The target is a DUF4240 domain-containing protein, possibly a single domain of it.

Target sequence: MNENSFWQLIEACGPARPDPEGDELADALASRLMSGPVAAVIGFAEQLAWALYRLDRREYGADLSGDAFLYSRAAVVAAGRAEFESVLGDPALFRPYRDGLVWAEALLYVPDRAYGHLTGEPWDRRTRYSCESYSNSAGWARA

Starting minibinder: MRKSRSERSRDRARDRARRYVIRKAALRAYRRGEITAEEALRILERYSEPDEPPLRAFEKLIA

Predicted complex (target, then binder):
């Protein structure tokens, strides 16, 4: 799954109404990915990790716990490509997510749900980029 | 004896996912009337980090 297809899928599954914690989005994404193929699930996980990795920087996450930062980054991804690109270009636009505790934790578990459905096995695969907070060394380097 | 950085990251991710499933099950059970608000709160407190929004939102709901 390439980057364009990733964002198209998120936007096709995006709720028309408020979606606390991203639960409705995550359920829709998992349903779509459960149709297979497994390669689409793996590709989705790679693109999700890449998006989260790009936001893993000091200017976004300073003073946040690792998990709070991860969940707020997931909420930016859940908001769609335009919002994601805006936030990448301007850390000030991340403040409503971090200060308002706007999270989409459920998005993080979509690959696990779809992979388990298709294969009967737990998701234990590594992604090229880590979604874990502080793993993007360049984004946390001191000046 | 030696857990790598990758193994610790996977352990964190698994624990995070397990806690999420437990919290969502408790909220579902509460909404269905299968457990009380106090029972749901106890579960959420046990399986949440401090200041997590789902715990705070539930505390406001039952106040």

Nothing here was tested in the lab: the structures and all changes in binding are a model's predictions.

What does S9Y+R16I do to the starting design? It is predicted to be severely damaging, and the binder can no longer be placed reliably. Ser9 only grazed the target's Glu132, but Arg16, also in the first helix, formed salt bridges with target Asp67 and Glu132, lay against Leu70, Tyr71 and Tyr109, and hydrogen-bonded to Tyr109's backbone. Isoleucine cannot supply those polar bonds, making it the likelier cause. The starting design remains the parent, the best design so far.

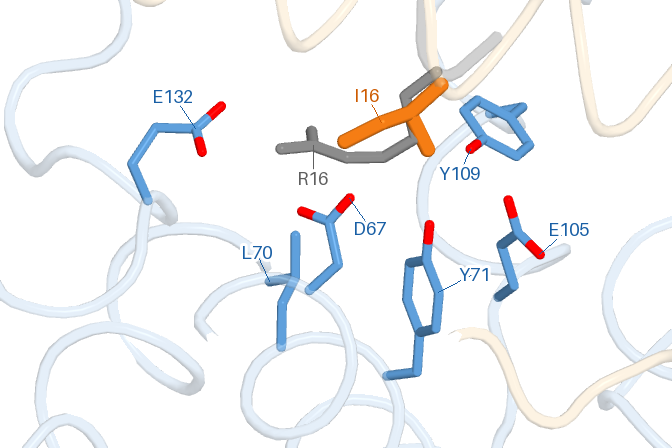
R16I overlaid on the parent's pose near target Asp67, Tyr109 and Glu132, with the old side chain gray, the new one orange and target residues blue. Each close-up shows one of several predicted models, with close polar atoms joined by dashes; the text goes by what most predictions agree on, which may be fewer bonds.

How does S6P+R56I fare? This design is a better predicted binder and becomes the parent. The replaced residues hardly explain why: Pro6 gives up serine's faint contact with target Arg126, and Ile56 brushes target Leu101 as arginine did. Elsewhere, binder Glu49 meets target Trp103, Asp51 hydrogen-bonds to target Ser65, and Lys60 pairs with target Glu21. Neither replacement can take sole credit.

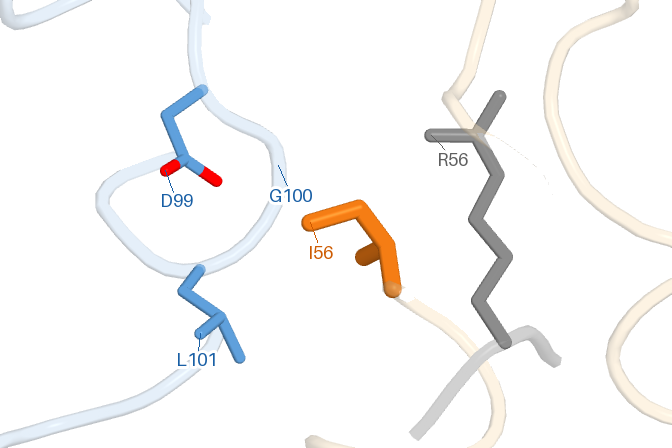
R56I beside target Asp99, Gly100 and Leu101.

What about R19N+Y20L, in the first helix? By the model, the design is far less likely to bind and has no dependable placement, so both are dropped. Arg19 paired with target Asp67, while Tyr20 hydrogen-bonded to target Asp23 and rested on Glu105, Ala106 and Tyr109. Losing the charge, the broad ring or both could be responsible.

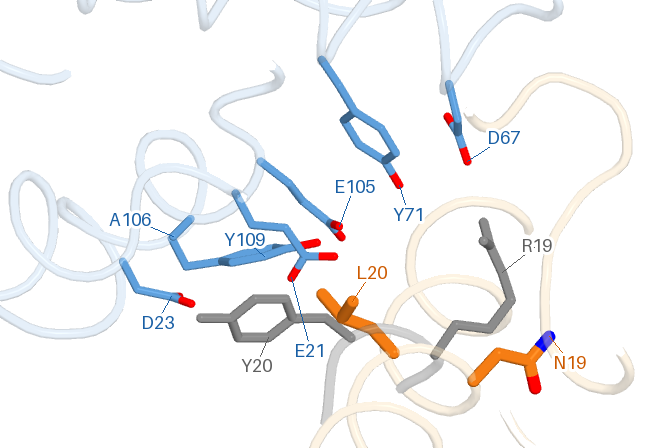
R19N+Y20L overlaid on the parent's pose near target Asp23, Asp67 and Tyr109.

What happens when E49R reverses a charge in the binder's loop? The replacement is predicted to be advantageous and is kept. Glu49 touched target Tyr71 and Trp103 and hydrogen-bonded to the tyrosine, but sat close to the equally negative Asp67. Arg49 stays against both rings and forms salt bridges with target Glu21 and Glu105. Trading repulsion for attraction probably explains the gain, even though binder Arg19 loses its bridge to Asp67.

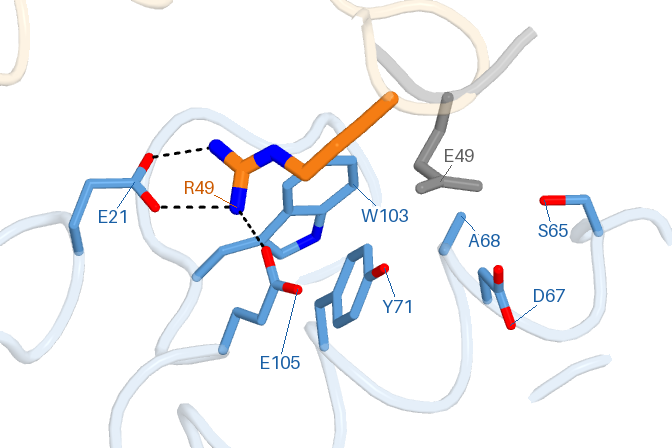
E49R among target Glu21, Asp67, Tyr71, Trp103 and Glu105.

Does R5A make a difference? It is predicted to be tolerated, with essentially no change. Neither arginine nor alanine at this early position in the first helix holds a lasting contact with the target. The parent keeps Arg5.

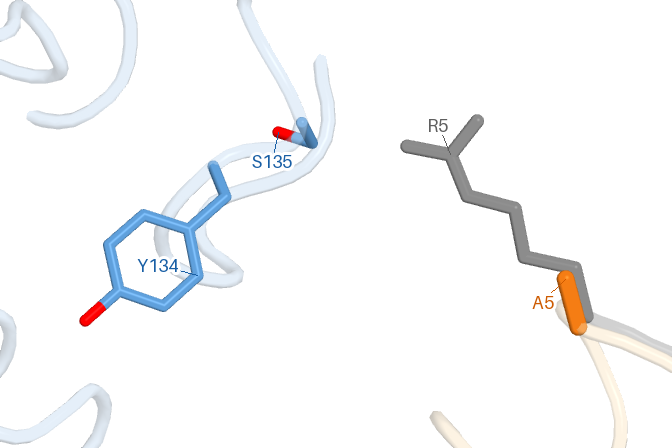
R5A near target Tyr134 and Ser135.

And L61A, near the end of the third helix? The result is a better predicted binder, which becomes the parent. Neither side chain makes steady contact with the target, so the contacts leave the improvement unexplained.

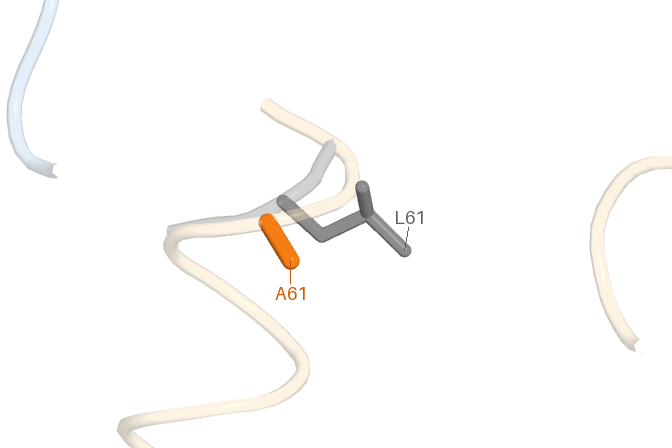
L61A, with no target residue close enough to draw.

What comes of R12K, exchanging one positive side chain for another? By the model, the design is about as likely to bind as before. Arg12 paired with target Glu132, and Lys12 pairs with Asp67 instead, while binder Arg16 loses its bond to the backbone of target Tyr109. Either basic residue seems able to find an acidic partner here. Arg12 stays.

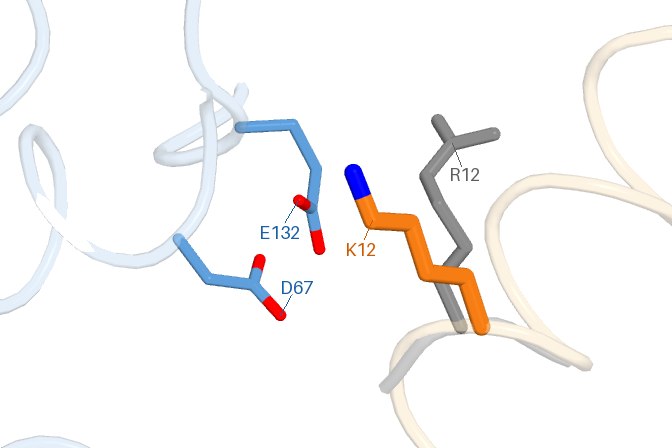
R12K with target Asp67 and Glu132.

Where does Y20F+I56R lead? The pair is predicted to be advantageous, and both enter the parent. Phe20 lacks the hydroxyl that bonded to target Asp23 but still lies against Glu105, Ala106 and Tyr109, suggesting that the ring matters more than that bond. The restored Arg56 only skims target Arg98 and Asp99. Binder Arg14 gains a salt bridge to target Asp124 and Asp51 regains its bond to Ser65, while Pro50 and Lys60 lose contacts. The benefit cannot be assigned to either replacement alone.

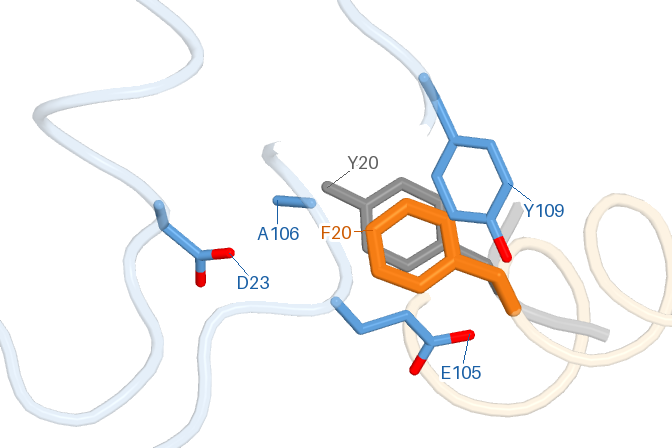
Y20F beside target Asp23, Glu105, Ala106 and Tyr109.

What is the effect of R8T+R49E? This is a much poorer predicted binder, with no reliable position on the target, and it is discarded. Arg8 had no lasting contact, and in this parent Arg49 only grazes target Ser65. Returning a negative charge to the loop near target Asp67 is a plausible cause, although both replacements also reduce the binder's positive charge against an acidic surface.

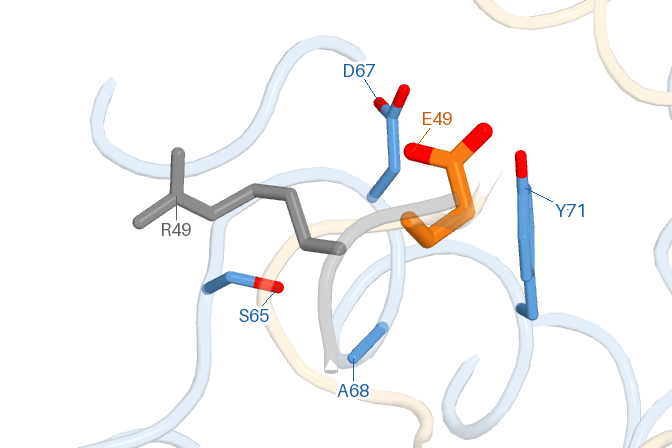
R49E overlaid on the parent's pose near target Ser65, Asp67 and Tyr71.

How does the first helix take V21P? The replacement is predicted to be highly damaging and is not kept. Neither residue steadily touches the target, and new contacts from binder Arg12 to target Glu132 and from Arg31 to target Glu21 do not compensate. Proline lacks the backbone hydrogen a helix needs, so it may distort the stretch carrying Phe20 and Arg23.

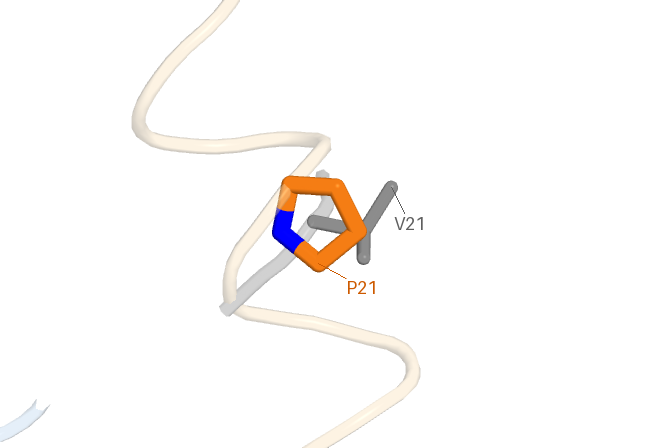
V21P, with no target residue near enough to show.

What if the design carries V21P+K60E? It is far less likely to bind than the parent, by the model, and is set aside. Neither position has a steady target contact before or after, yet the binder shifts. Arg16 gains contact with target Tyr109 but stops resting against Asp67, Asp51 loses its bond to Ser65, and Glu52 bonds to Tyr71 while approaching the negative Glu105. The proline alone was very costly, so Glu60's share is unclear.

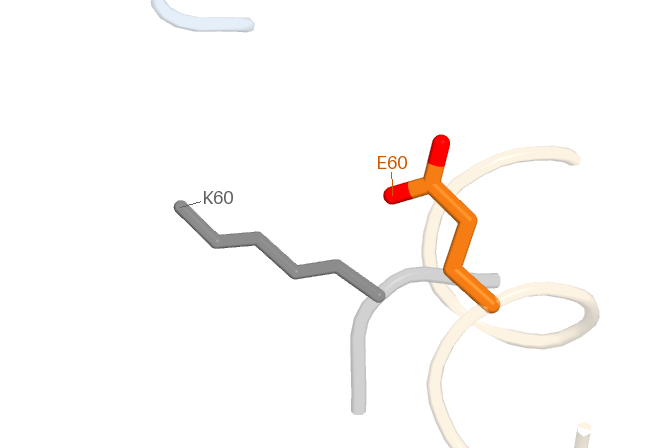
K60E, with no target residue within drawing range.

How does R49E+K60E compare with the parent? It is a far poorer predicted binder that cannot be placed with confidence, so the parent stands. Arg49 and Lys60 made little direct contact, but reversing both charges probably makes the binder less attractive to the target's acidic face. Both designs that bring back Glu49 fare badly, consistent with the earlier gain from E49R alone.

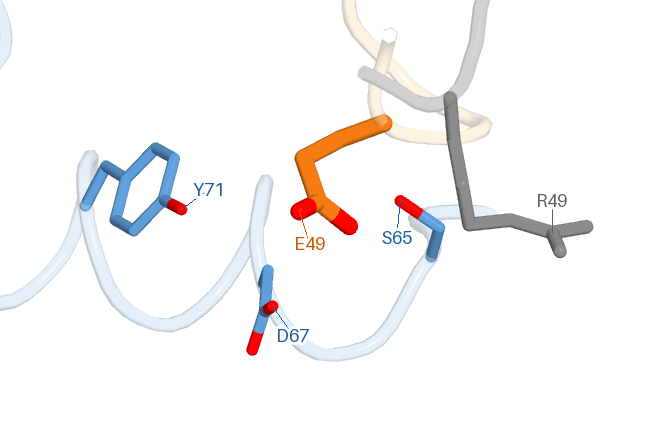
R49E overlaid on the parent's pose beside target Ser65, Asp67 and Tyr71.

What does R5G+R23L bring? The pair is predicted to be severely damaging, leaves the binder's placement uncertain, and is dropped. Arg23 hydrogen-bonded to target Tyr71 and formed a salt bridge with Glu105, and leucine can do neither. Position 5 had no steady contact and earlier accepted alanine, which points toward Leu23, though glycine could also loosen the helix.

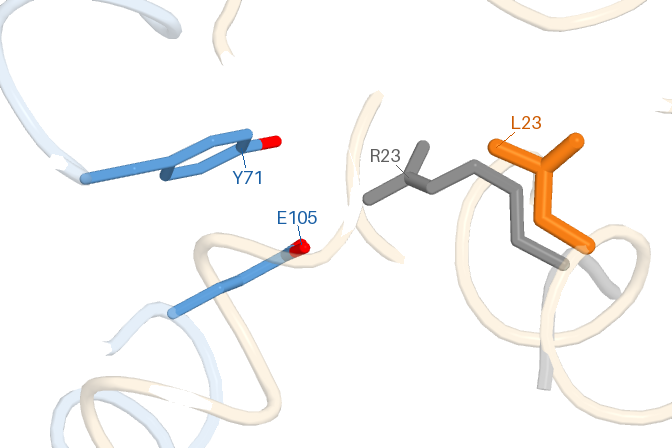
R23L overlaid on the parent's pose with target Tyr71 and Glu105.

What follows from R12K+P53R? By the model, binding becomes much less likely, and neither is retained. Pro53, at the start of the third helix, nestled against target Ala68, Gly100 and Trp103, whereas Arg53 keeps only Trp103. Lys12 trades the bridge to target Glu132 for glancing contacts. The binder shifts, pairing Arg49 with target Asp67 but bringing Glu52 near Glu105. Since R12K was neutral in an earlier parent, losing the compact proline is the stronger suspect.

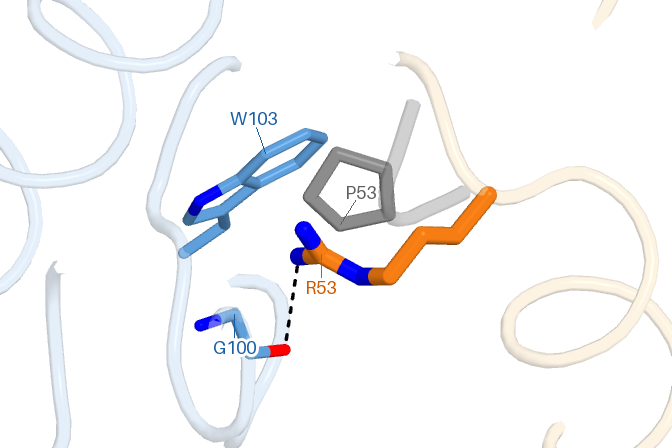
P53R near target Gly100 and Trp103, with the old binder overlaid on the new pose.

What about D51E+P54M, where the loop meets the third helix? This design is a much poorer predicted binder and is passed over. Asp51 hydrogen-bonded to the side chain and backbone of target Ser65, while the longer Glu51 finds no steady partner. Pro54 sat against target Tyr71 and Trp103, but Met54 only brushes Trp103. Both sites seem to suit short side chains, though their effects cannot be separated.

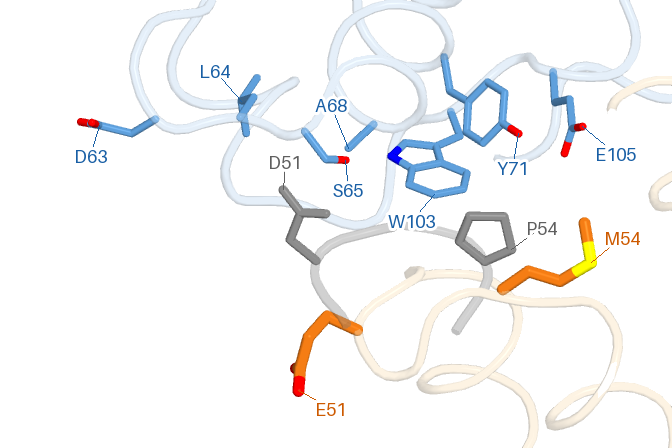
D51E+P54M near target Ser65, Tyr71 and Trp103.

How does A17V+D51L turn out? It is predicted to be highly damaging, and the parent is unchanged. Val17 touches target Tyr109 as alanine did, while Leu51 loses the bonds to target Ser65 and only grazes Leu101. Both replacements tried at 51 forfeit those bonds, suggesting that they matter, although valine's added bulk may contribute here.

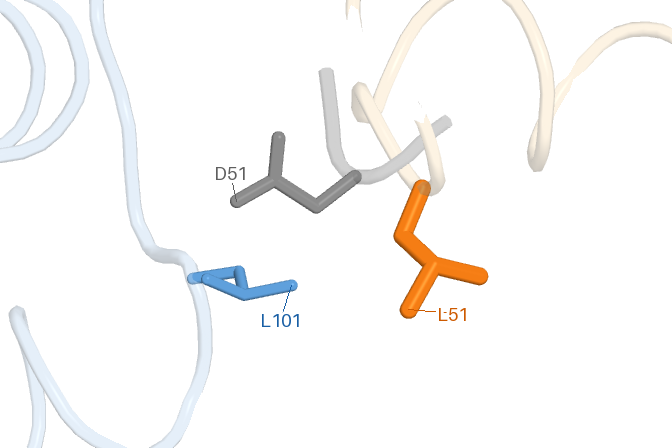
D51L near target Leu101, with the old binder overlaid on the new pose.

The best design overall carries S6P+Y20F+E49R+L61A, with position 56 back to arginine. It is a far better predicted binder than the start, and its interface is modelled with confidence.

Final sequence: MRKSRPERSRDRARDRARRFVIRKAALRAYRRGEITAEEALRILERYSRPDEPPLRAFEKAIA

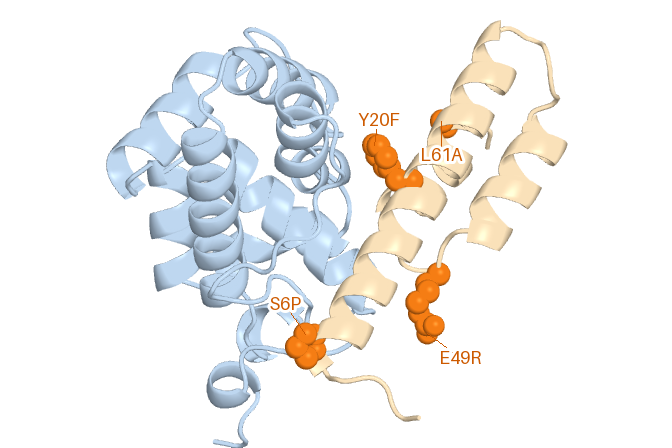
The final complex, with the target pale blue, the binder pale orange and side chains that differ from the start as orange spheres.

The predictions favor a positively charged first helix against this target's acidic face. Binder Arg16 reaches target Asp67 and Glu132, and Arg23 reaches Glu105 and Tyr71. Around them, Arg12 pairs with Glu132, Arg14 with Asp124, Arg19 with Asp67, and Lys24 with Glu21 and Asp23, and lysine can also serve at 12. Small Ala17 and an aromatic ring at 20, which needs no hydroxyl, cover target Tyr109.

In the loop and third helix, the predictions favor arginine over glutamate at 49, a short aspartate at 51 for target Ser65, and compact prolines at 53 and 54 against target Ala68, Tyr71 and Trp103. Alanine is preferred to leucine at 61, for reasons the contacts do not reveal. The predictions argue against proline at 21 and, on evidence from paired replacements, against hydrophobic residues at 16 and 23, added negative charge, and longer side chains at 51, 53 and 54.